Student: A tryptophan, the only one in the target, sits on a helix at the edge of this site. The target is an S26 family signal peptidase from Mitsuokella, possibly just one domain of it.

Its sequence is: MKMTKWQKVILGTILGGLVFFHPGIELPKVFYTNLTASIPRGLYVVIPCTTLRDGDIVVYRPTDATLQFAKAQGYGPKLLNPGYRLIKKIGALPQETYQVAPGTNDFYANGQFIGQAQPTDPMGNELPVQYGTHSVPKDSFLPIGTNPLSFDGRYEGTVPMDNILARVVPILLID

The starting design, a 75-residue minibinder, is: SPPLSVKENQKLFKESIFDAADLAEAKGVSLETTKEIFKQGFKETAENYKPGMTAEQIIRNAKQRLKKAIEKAAQ

Predicted structure:
């Protein structure tokens, strides 16, 4: 579909403006812009969150350990953003398993191949690969990205469900 | 009625934004004023969000706010 100049400018304003609408933690956020490669880029909107399922997309606060690691390695969007949020798919829920196979570094979530863990990032820094087979603890979830190189549960491990801020769906994709 | 699928919500959103942009252009509202209307409309939609609203409800509420603001700006 061909867009008019006005339509293009207005879509750019929505995507650009919502990126700069980083509210404080105190205000509910309804629209989320994802510009990272971990899931499809675009605009997402909150939906009712009654029961979480594998494959659901969530916005969540990383653990303190993961945030400190990501800041030190430069992985997060702008290290100066105190309201840093992640957006990922749920790959596994409590009592489900995930693993990173020693030797191959293959990462599986709930039996599904997701990608390969990389022992080092492109800068040569070690990544905290979660080798072995793990069960998701009670009240936690395993985040996964759709990009094989995503920084997700293969390095983060599990995240408390209390860190989830919203369940979201895409309403405008730019990929 | 059943909730809209992800693809149906994407279509609804794109159509809603394009309809509002086309209306602003047709009404002679400047592009700069239209950009501010859209930013404010999305902000107000988020501020009036209530838990339990569906994506469809949020999108339609945004469209309504945008259209009302465009009509007001055109007067």
């Amino acid at each position: 579909m061909k867009m008019t100049k006005w339509q293009k400018v207005i879509l750019g304003t929505i995507l650009g403006g919502l990126v700069f609408f980083h509210p404080g933690i105190e205000l509910p956020k309804v629209f989320y812009t994802n510009l990272t490669a971990s899931i499809p880029r675009g605009l997402y909107v909150v939906i009712p969150c009654t029961t979480l399922r594998d494959g659901d997309i969530v916005v969540y606060r990383p653990t303190d350990a993961t945030l400190q690691f990501a800041k030190a390695q430069g992985y997060g969007p702008k290290l100066l953003n105190p309201g840093y949020r992640l957006i990922k798919k749920i790959g596994a829920l409590p009592q489900e398993t995930y693993q990173v196979a020693p030797g191959t570094n293959d990462f599986y979530a709930n039996g599904q191949f997701i990608g390969q863990a990389q022992p080092t990032d492109p800068m040569g820094n070690e990544l905290p690969v979660q080798y072995g087979t793990h069960s998701v603890p009670k009240d936690s979830f395993l985040p996964i990205g759709t990009n094989p190189l995503s920084f997700d549960g293969r390095y983060e491990g599990t995240v408390p469900m209390d860190n989830i801020l919203a369940r979201v769906v895409p309403i405008l994709l730019i990929d | 009625s059943p909730p809209l699928s992800v693809k149906e919500n994407q279509k609804l959103f794109k159509e809603s934004i394009f309809d509002a942009a086309d209306l602003a252009e047709a009404k002679g509202v400047s592009l700069e004023t239209t950009k501010e209307i859209f930013k404010q409309g999305f902000k107000e939609t988020a501020e009036n969000y209530k838990p339990g609203m569906t994506a469809e409800q949020i999108i339609r509420n945004a469209k309504q706010r945008l259209k009302k603001a465009i009509e007001k700006a055109a007067q």

How do they meet?

Tutor: All structures and binding effects here are model predictions, and experiments might show otherwise. The binder's first two helices lie against the target helix bearing that tryptophan, W6, along with I10 and I14. The binder also covers a hydrophobic patch of target strands and loops, including V30, F31 and V169 to L172.

Student: What does A46→S do in the binder's second helix?

Tutor: Computed binding is essentially unchanged. Serine rests against target V30 just as alanine does, so a small hydroxyl seems tolerated. The starting design stays.

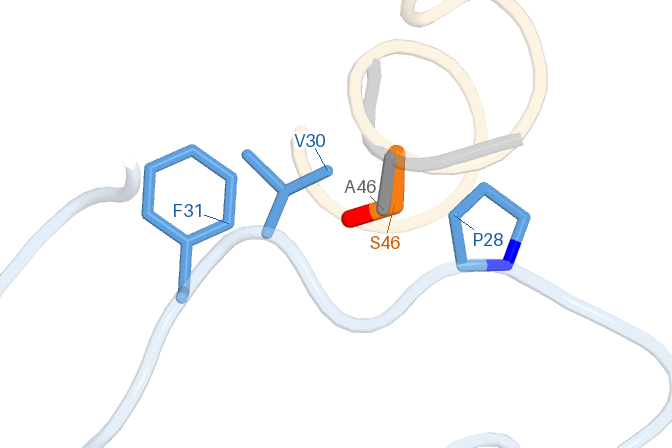
A46→S near target P28, V30 and F31, with the old side chain gray, the new one orange and target residues blue. Dashes in these pictures mark polar contacts in a single prediction; the discussion ignores those that don't recur across predictions.

Student: And V6→L, in the first helix?

Tutor: That is a predicted loss, so valine stays. Leucine touches the same target residues, V169 and P170, and binder Q10 even gains a hydrogen bond to the P170 backbone. These contacts don't explain the drop.

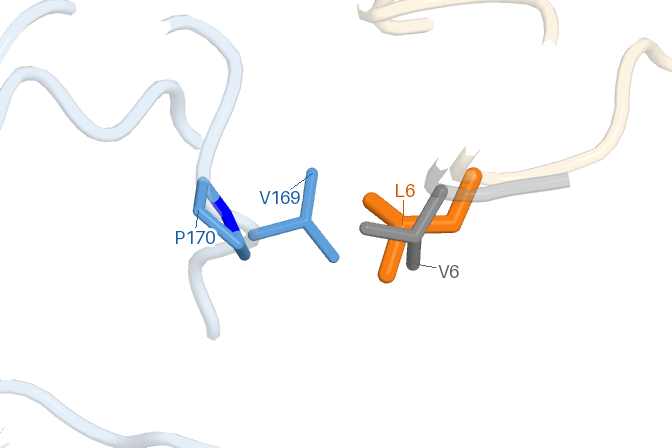
V6→L beside target V169 and P170.

Student: How about A21→V + E25→Q, in that same helix?

Tutor: Computed binding goes up, making this the best design so far. Alanine reaches only target I10, whereas valine also meets W6 and Q7, and binder K35 now touches I10. Glutamine keeps glutamate's contact with W6 without the charge. Fuller packing and a neutral neighbor for the ring could both help, but their effects can't be separated.

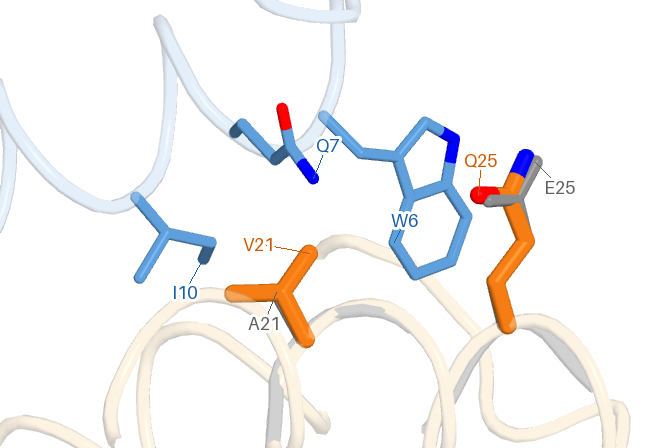
A21→V + E25→Q with target W6, Q7 and I10.

Student: What comes of adding Q10→R + F13→L?

Tutor: A large predicted loss, with no reliable placement of the binder. In the best design so far, Q10 lies against target I171 and L173, and F13 against L43, I171 and L172. Adding charge or removing the ring could each disturb this hydrophobic patch.

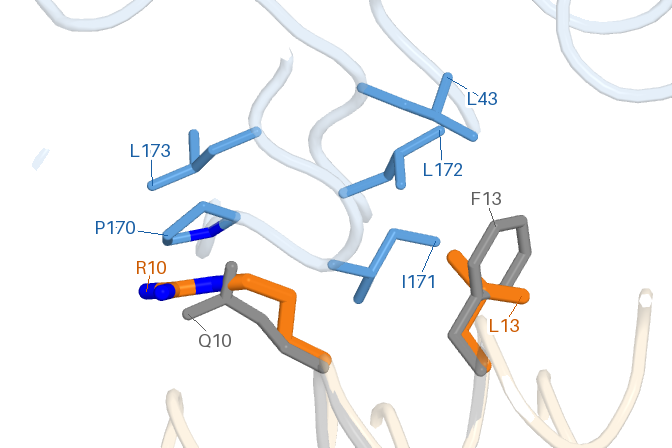
Q10→R + F13→L, overlaid on the earlier pose, near target L43 and P170 to L173.

Student: What about F38→V, in the second helix?

Tutor: It makes no real difference to computed binding and isn't kept. Valine still reaches target I10 and I14, while binder I17 picks up target L11 and binder L31 picks up I10. Neighbors may be compensating for the missing ring.

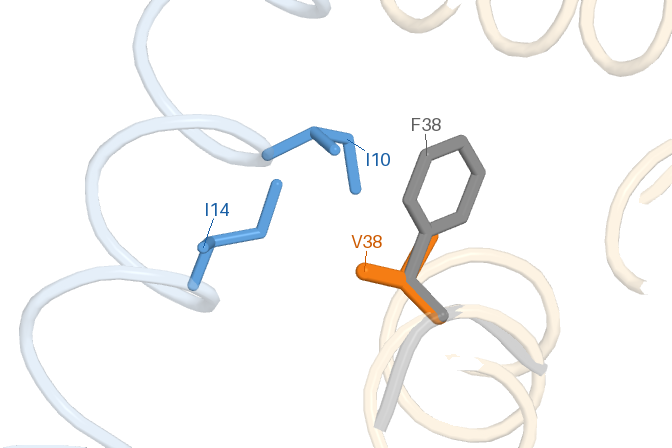
F38→V against target I10 and I14.

Student: How does I17→P + A55→R fare?

Tutor: It is a far poorer predicted binder, and its position on the target is uncertain. Proline could distort the first helix where I17 meets target I14. Arginine puts a long, charged chain in the third helix, where alanine only grazes target V45, I47 and V169. Either could be responsible.

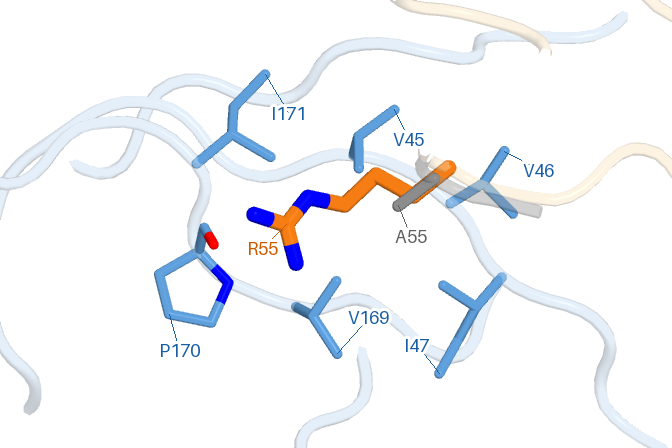
A55→R, overlaid on the earlier pose, near target V45 to I47 and V169 to I171.

Student: And V21→Y + A55→Y?

Tutor: Computed binding falls sharply, with no trustworthy arrangement of the complex. Valine fits against target W6, Q7 and I10, and a tyrosine may crowd that spot or the space around binder A55. Both designs enlarging position 55 do badly, though each carries another substitution.

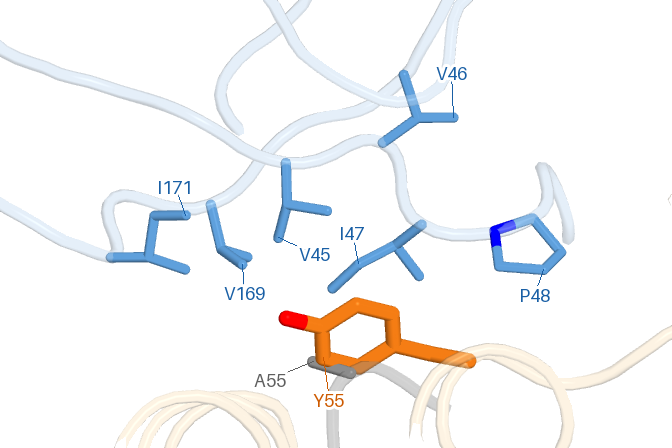
A55→Y near target V45 to P48, V169 and I171.

Student: What happens with L31→E + M53→E?

Tutor: The pair gives a predicted loss and is dropped. E31 retains leucine's contacts with target W6 and V9, and loop residue 53 still just brushes target P48. Binder K14 gains target L172, while binder K35 loses I10. A carboxylate may suit the nonpolar surface around W6 poorly, but that effect isn't isolated.

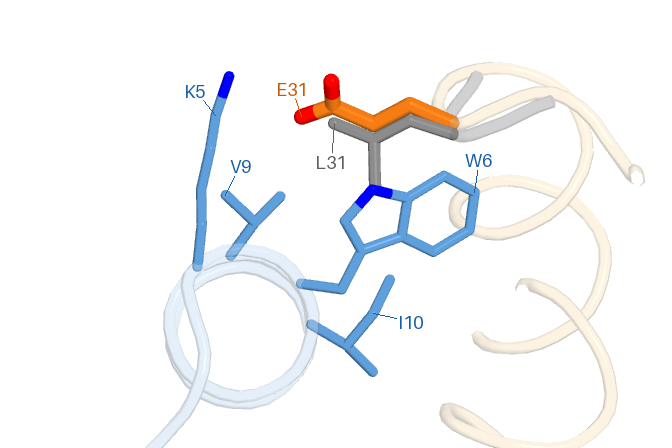
L31→E beside target K5, W6, V9 and I10.

Student: Suppose the substitutions are Q25→S + L31→F?

Tutor: The predicted loss is large, and the binder has no dependable placement. Both original residues touch target W6, with L31 also on V9. Serine may be too short to reach the tryptophan, or phenylalanine too bulky beside it.

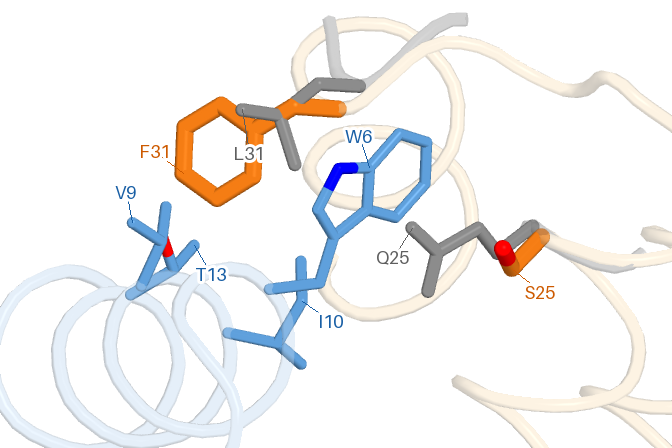
Q25→S + L31→F, overlaid on the earlier pose, with target W6, V9, I10 and T13.

Student: And L31→H + F42→W?

Tutor: Computed binding goes down steeply, leaving the binding geometry unresolved. Histidine brings polarity to the contact with target W6 and V9. Tryptophan enlarges a second-helix ring that spans target I14, L18 and F31, and it may not fit. The pair can't tell us which matters more.

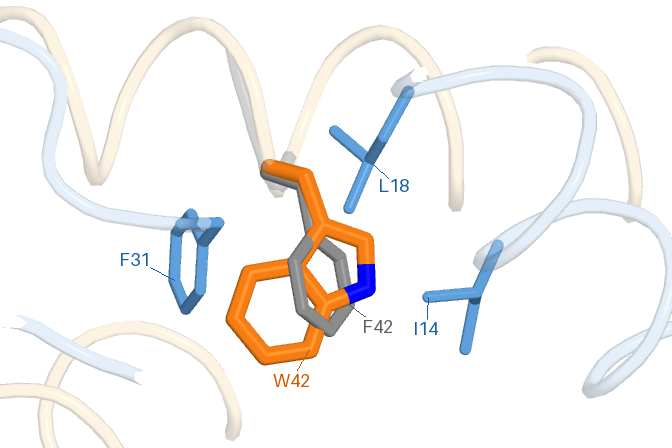
F42→W, overlaid on the earlier pose, among target I14, L18 and F31.

Student: What does Q10→L + A46→K give?

Tutor: A much poorer predicted binder, without a convincing pose. Q10 lies on target I171 and L173, and leucine changes its shape and removes its hydrogen-bonding amide. Lysine brings length and charge to where alanine nestles against target V30 and F31. Both are plausible causes.

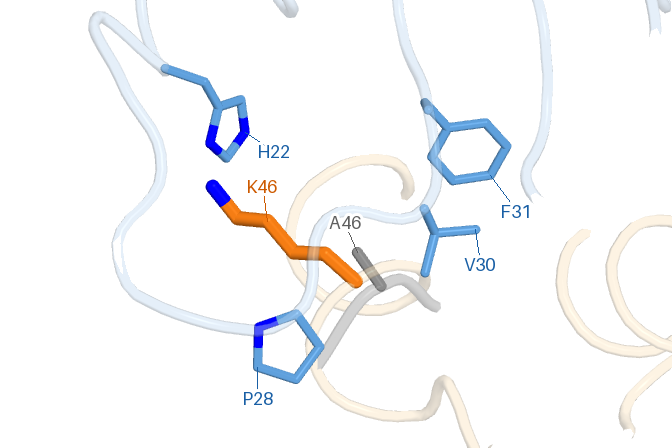
A46→K, overlaid on the earlier pose, near target H22, P28, V30 and F31.

Student: How about N9→L, in the first helix?

Tutor: This is a predicted gain and becomes the best design so far. Asparagine skims target I171, and leucine lightly touches both I171 and V169. Binder Q10 also gains a hydrogen bond to the target's P170 backbone. That bond accompanies the loss with V6→L too, so it can't guarantee a gain. Leucine may simply suit this nonpolar edge better, or steady the helix.

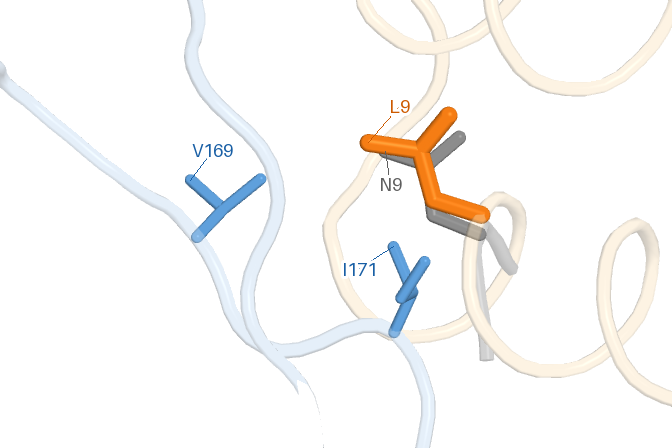
N9→L beside target V169 and I171.

Student: What does F42→M do?

Tutor: Computed binding goes down a long way, so phenylalanine stays. Methionine keeps target I14 but loses L18 and F31, and a new contact between binder F18 and target M1 doesn't make up for it. With only one substitution here, the ring's shape and reach look important for bridging the target's helix and strand.

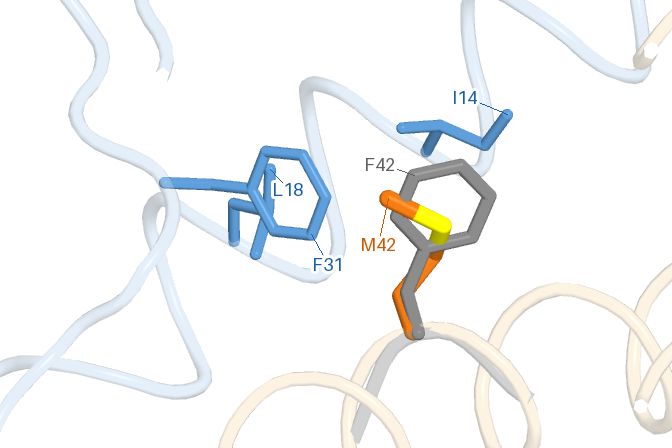
F42→M with target I14, L18 and F31.

Student: And I17→L + A46→M?

Tutor: That brings a large predicted loss. Residue 17 leaves target I14 and only brushes L11. Methionine extends beyond target V30 to L18, P28 and F31, but binder F42 loses L18 and binder F18 loses L11. It may be wedging into space its neighbors need, although the change at 17 could also shift the packing.

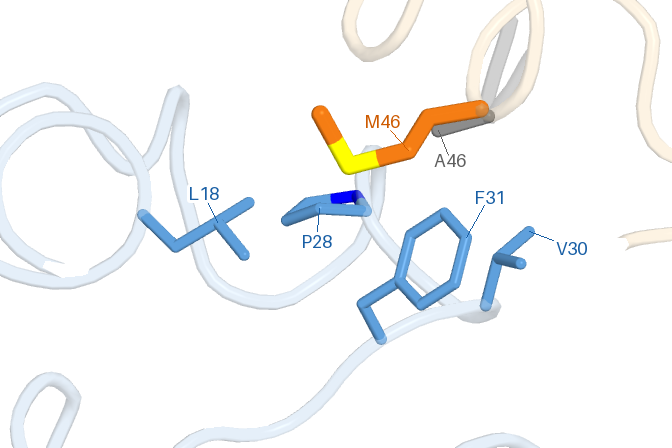
A46→M among target L18, P28, V30 and F31.

Student: What about A46→S + A62→L?

Tutor: It is a better predicted binder, and both substitutions carry into the best design so far. Serine keeps the contact with target V30. In the third helix, A62 has no consistent target contact, while leucine just reaches target F31. Since A46→S alone is neutral in the starting design, leucine is the likelier contributor, perhaps by supporting nearby packing, but it isn't tried alone.

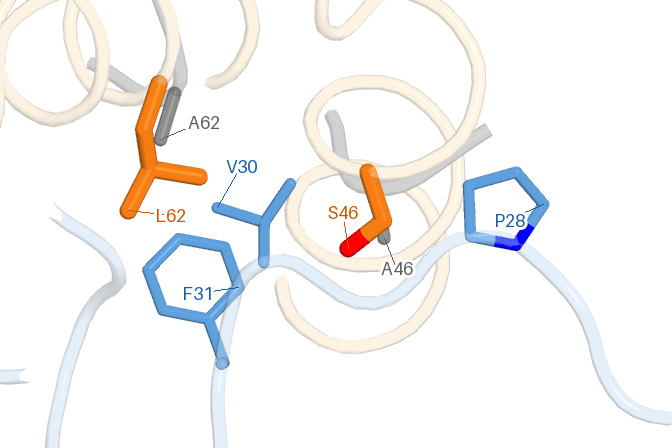
A46→S + A62→L near target P28, V30 and F31.

Student: How does F18→T fare, in the first helix?

Tutor: Computed binding holds about level, and the substitution isn't kept. Phenylalanine touches target M1, M3, Q7 and L11, while threonine retains only Q7. Binder I17 takes up L11 and binder L31 gains I10, which may offset the missing contacts.

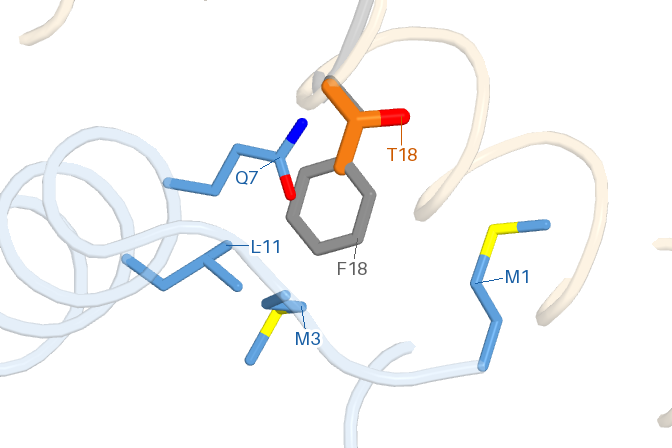
F18→T with target M1, M3, Q7 and L11.

Student: And Q25→L + F42→V?

Tutor: The result is a far poorer predicted binder. Leucine still meets target W6, and valine still meets I14, L18 and F31. Binder I17 gains target L11, but binder D22 loses its hydrogen bond to Q7 and binder K35 loses T13. Given F42→M, the missing ring is a reasonable suspect, since valine may touch the same residues without filling the space. The change at 25 could contribute too.

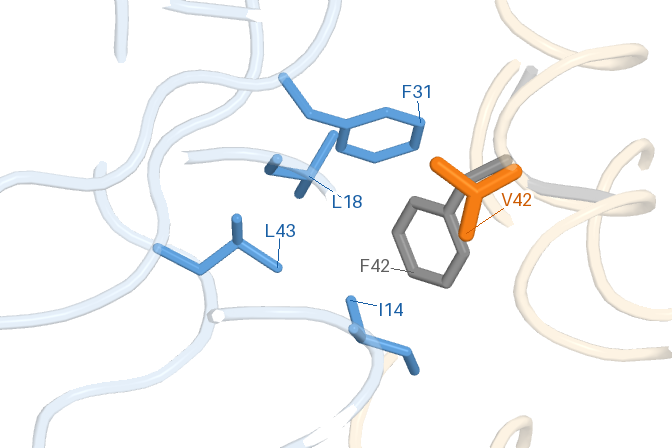
F42→V near target I14, L18, F31 and L43.

Student: What does Q25→I + T54→W do?

Tutor: There is no clear predicted gain or loss, so neither is adopted. Isoleucine keeps target W6, and the loop tryptophan only grazes target P48, as threonine does. Binder V21 and D22 both lose target Q7, suggesting that the D22 hydrogen bond isn't essential.

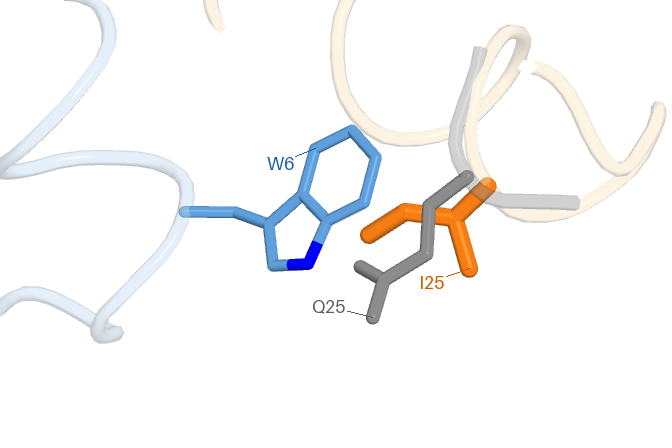
Q25→I against target W6.

Student: Which design is best overall?

Tutor: The one carrying N9→L + A21→V + E25→Q + A46→S + A62→L. It shows a large predicted gain over the start, with a confidently modelled interface.

Its sequence is: SPPLSVKELQKLFKESIFDAVDLAQAKGVSLETTKEIFKQGFKETSENYKPGMTAEQIIRNLKQRLKKAIEKAAQ

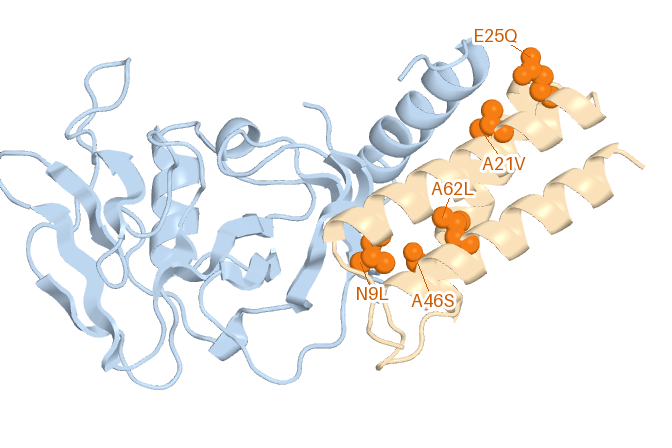
The whole final complex, with the target pale blue, the binder pale orange and side chains that differ from the start as orange spheres.

Student: So what does this target want from a binder?

Tutor: The predictions favor well-fitted hydrophobic side chains across both parts of the site. The clearest case is phenylalanine at binder position 42, bridging target I14, L18 and F31. Along the target's W6 helix, they favor valine at 21 together with glutamine at 25, and retaining I17 and L31, though that evidence comes from paired substitutions. Binder positions 18 and 38 each tolerate something smaller.

On the strand side, they favor valine at 6 and leucine at 9, with Q10 bonding to the target backbone and F13 covering target L43, I171 and L172. Binder T45, Y49 and I58 complete the cover around target V30 and F31, though they go untested. A small residue at 46 works well with leucine at 62.

The predictions argue against replacing F42 or lengthening V6. Less certainly, they disfavor bulk at 21, 46 or 55, charge or rings at 31, and proline within the first helix. Extra contacts alone don't promise a predicted gain, so judge each side chain by how it fits with its neighbors.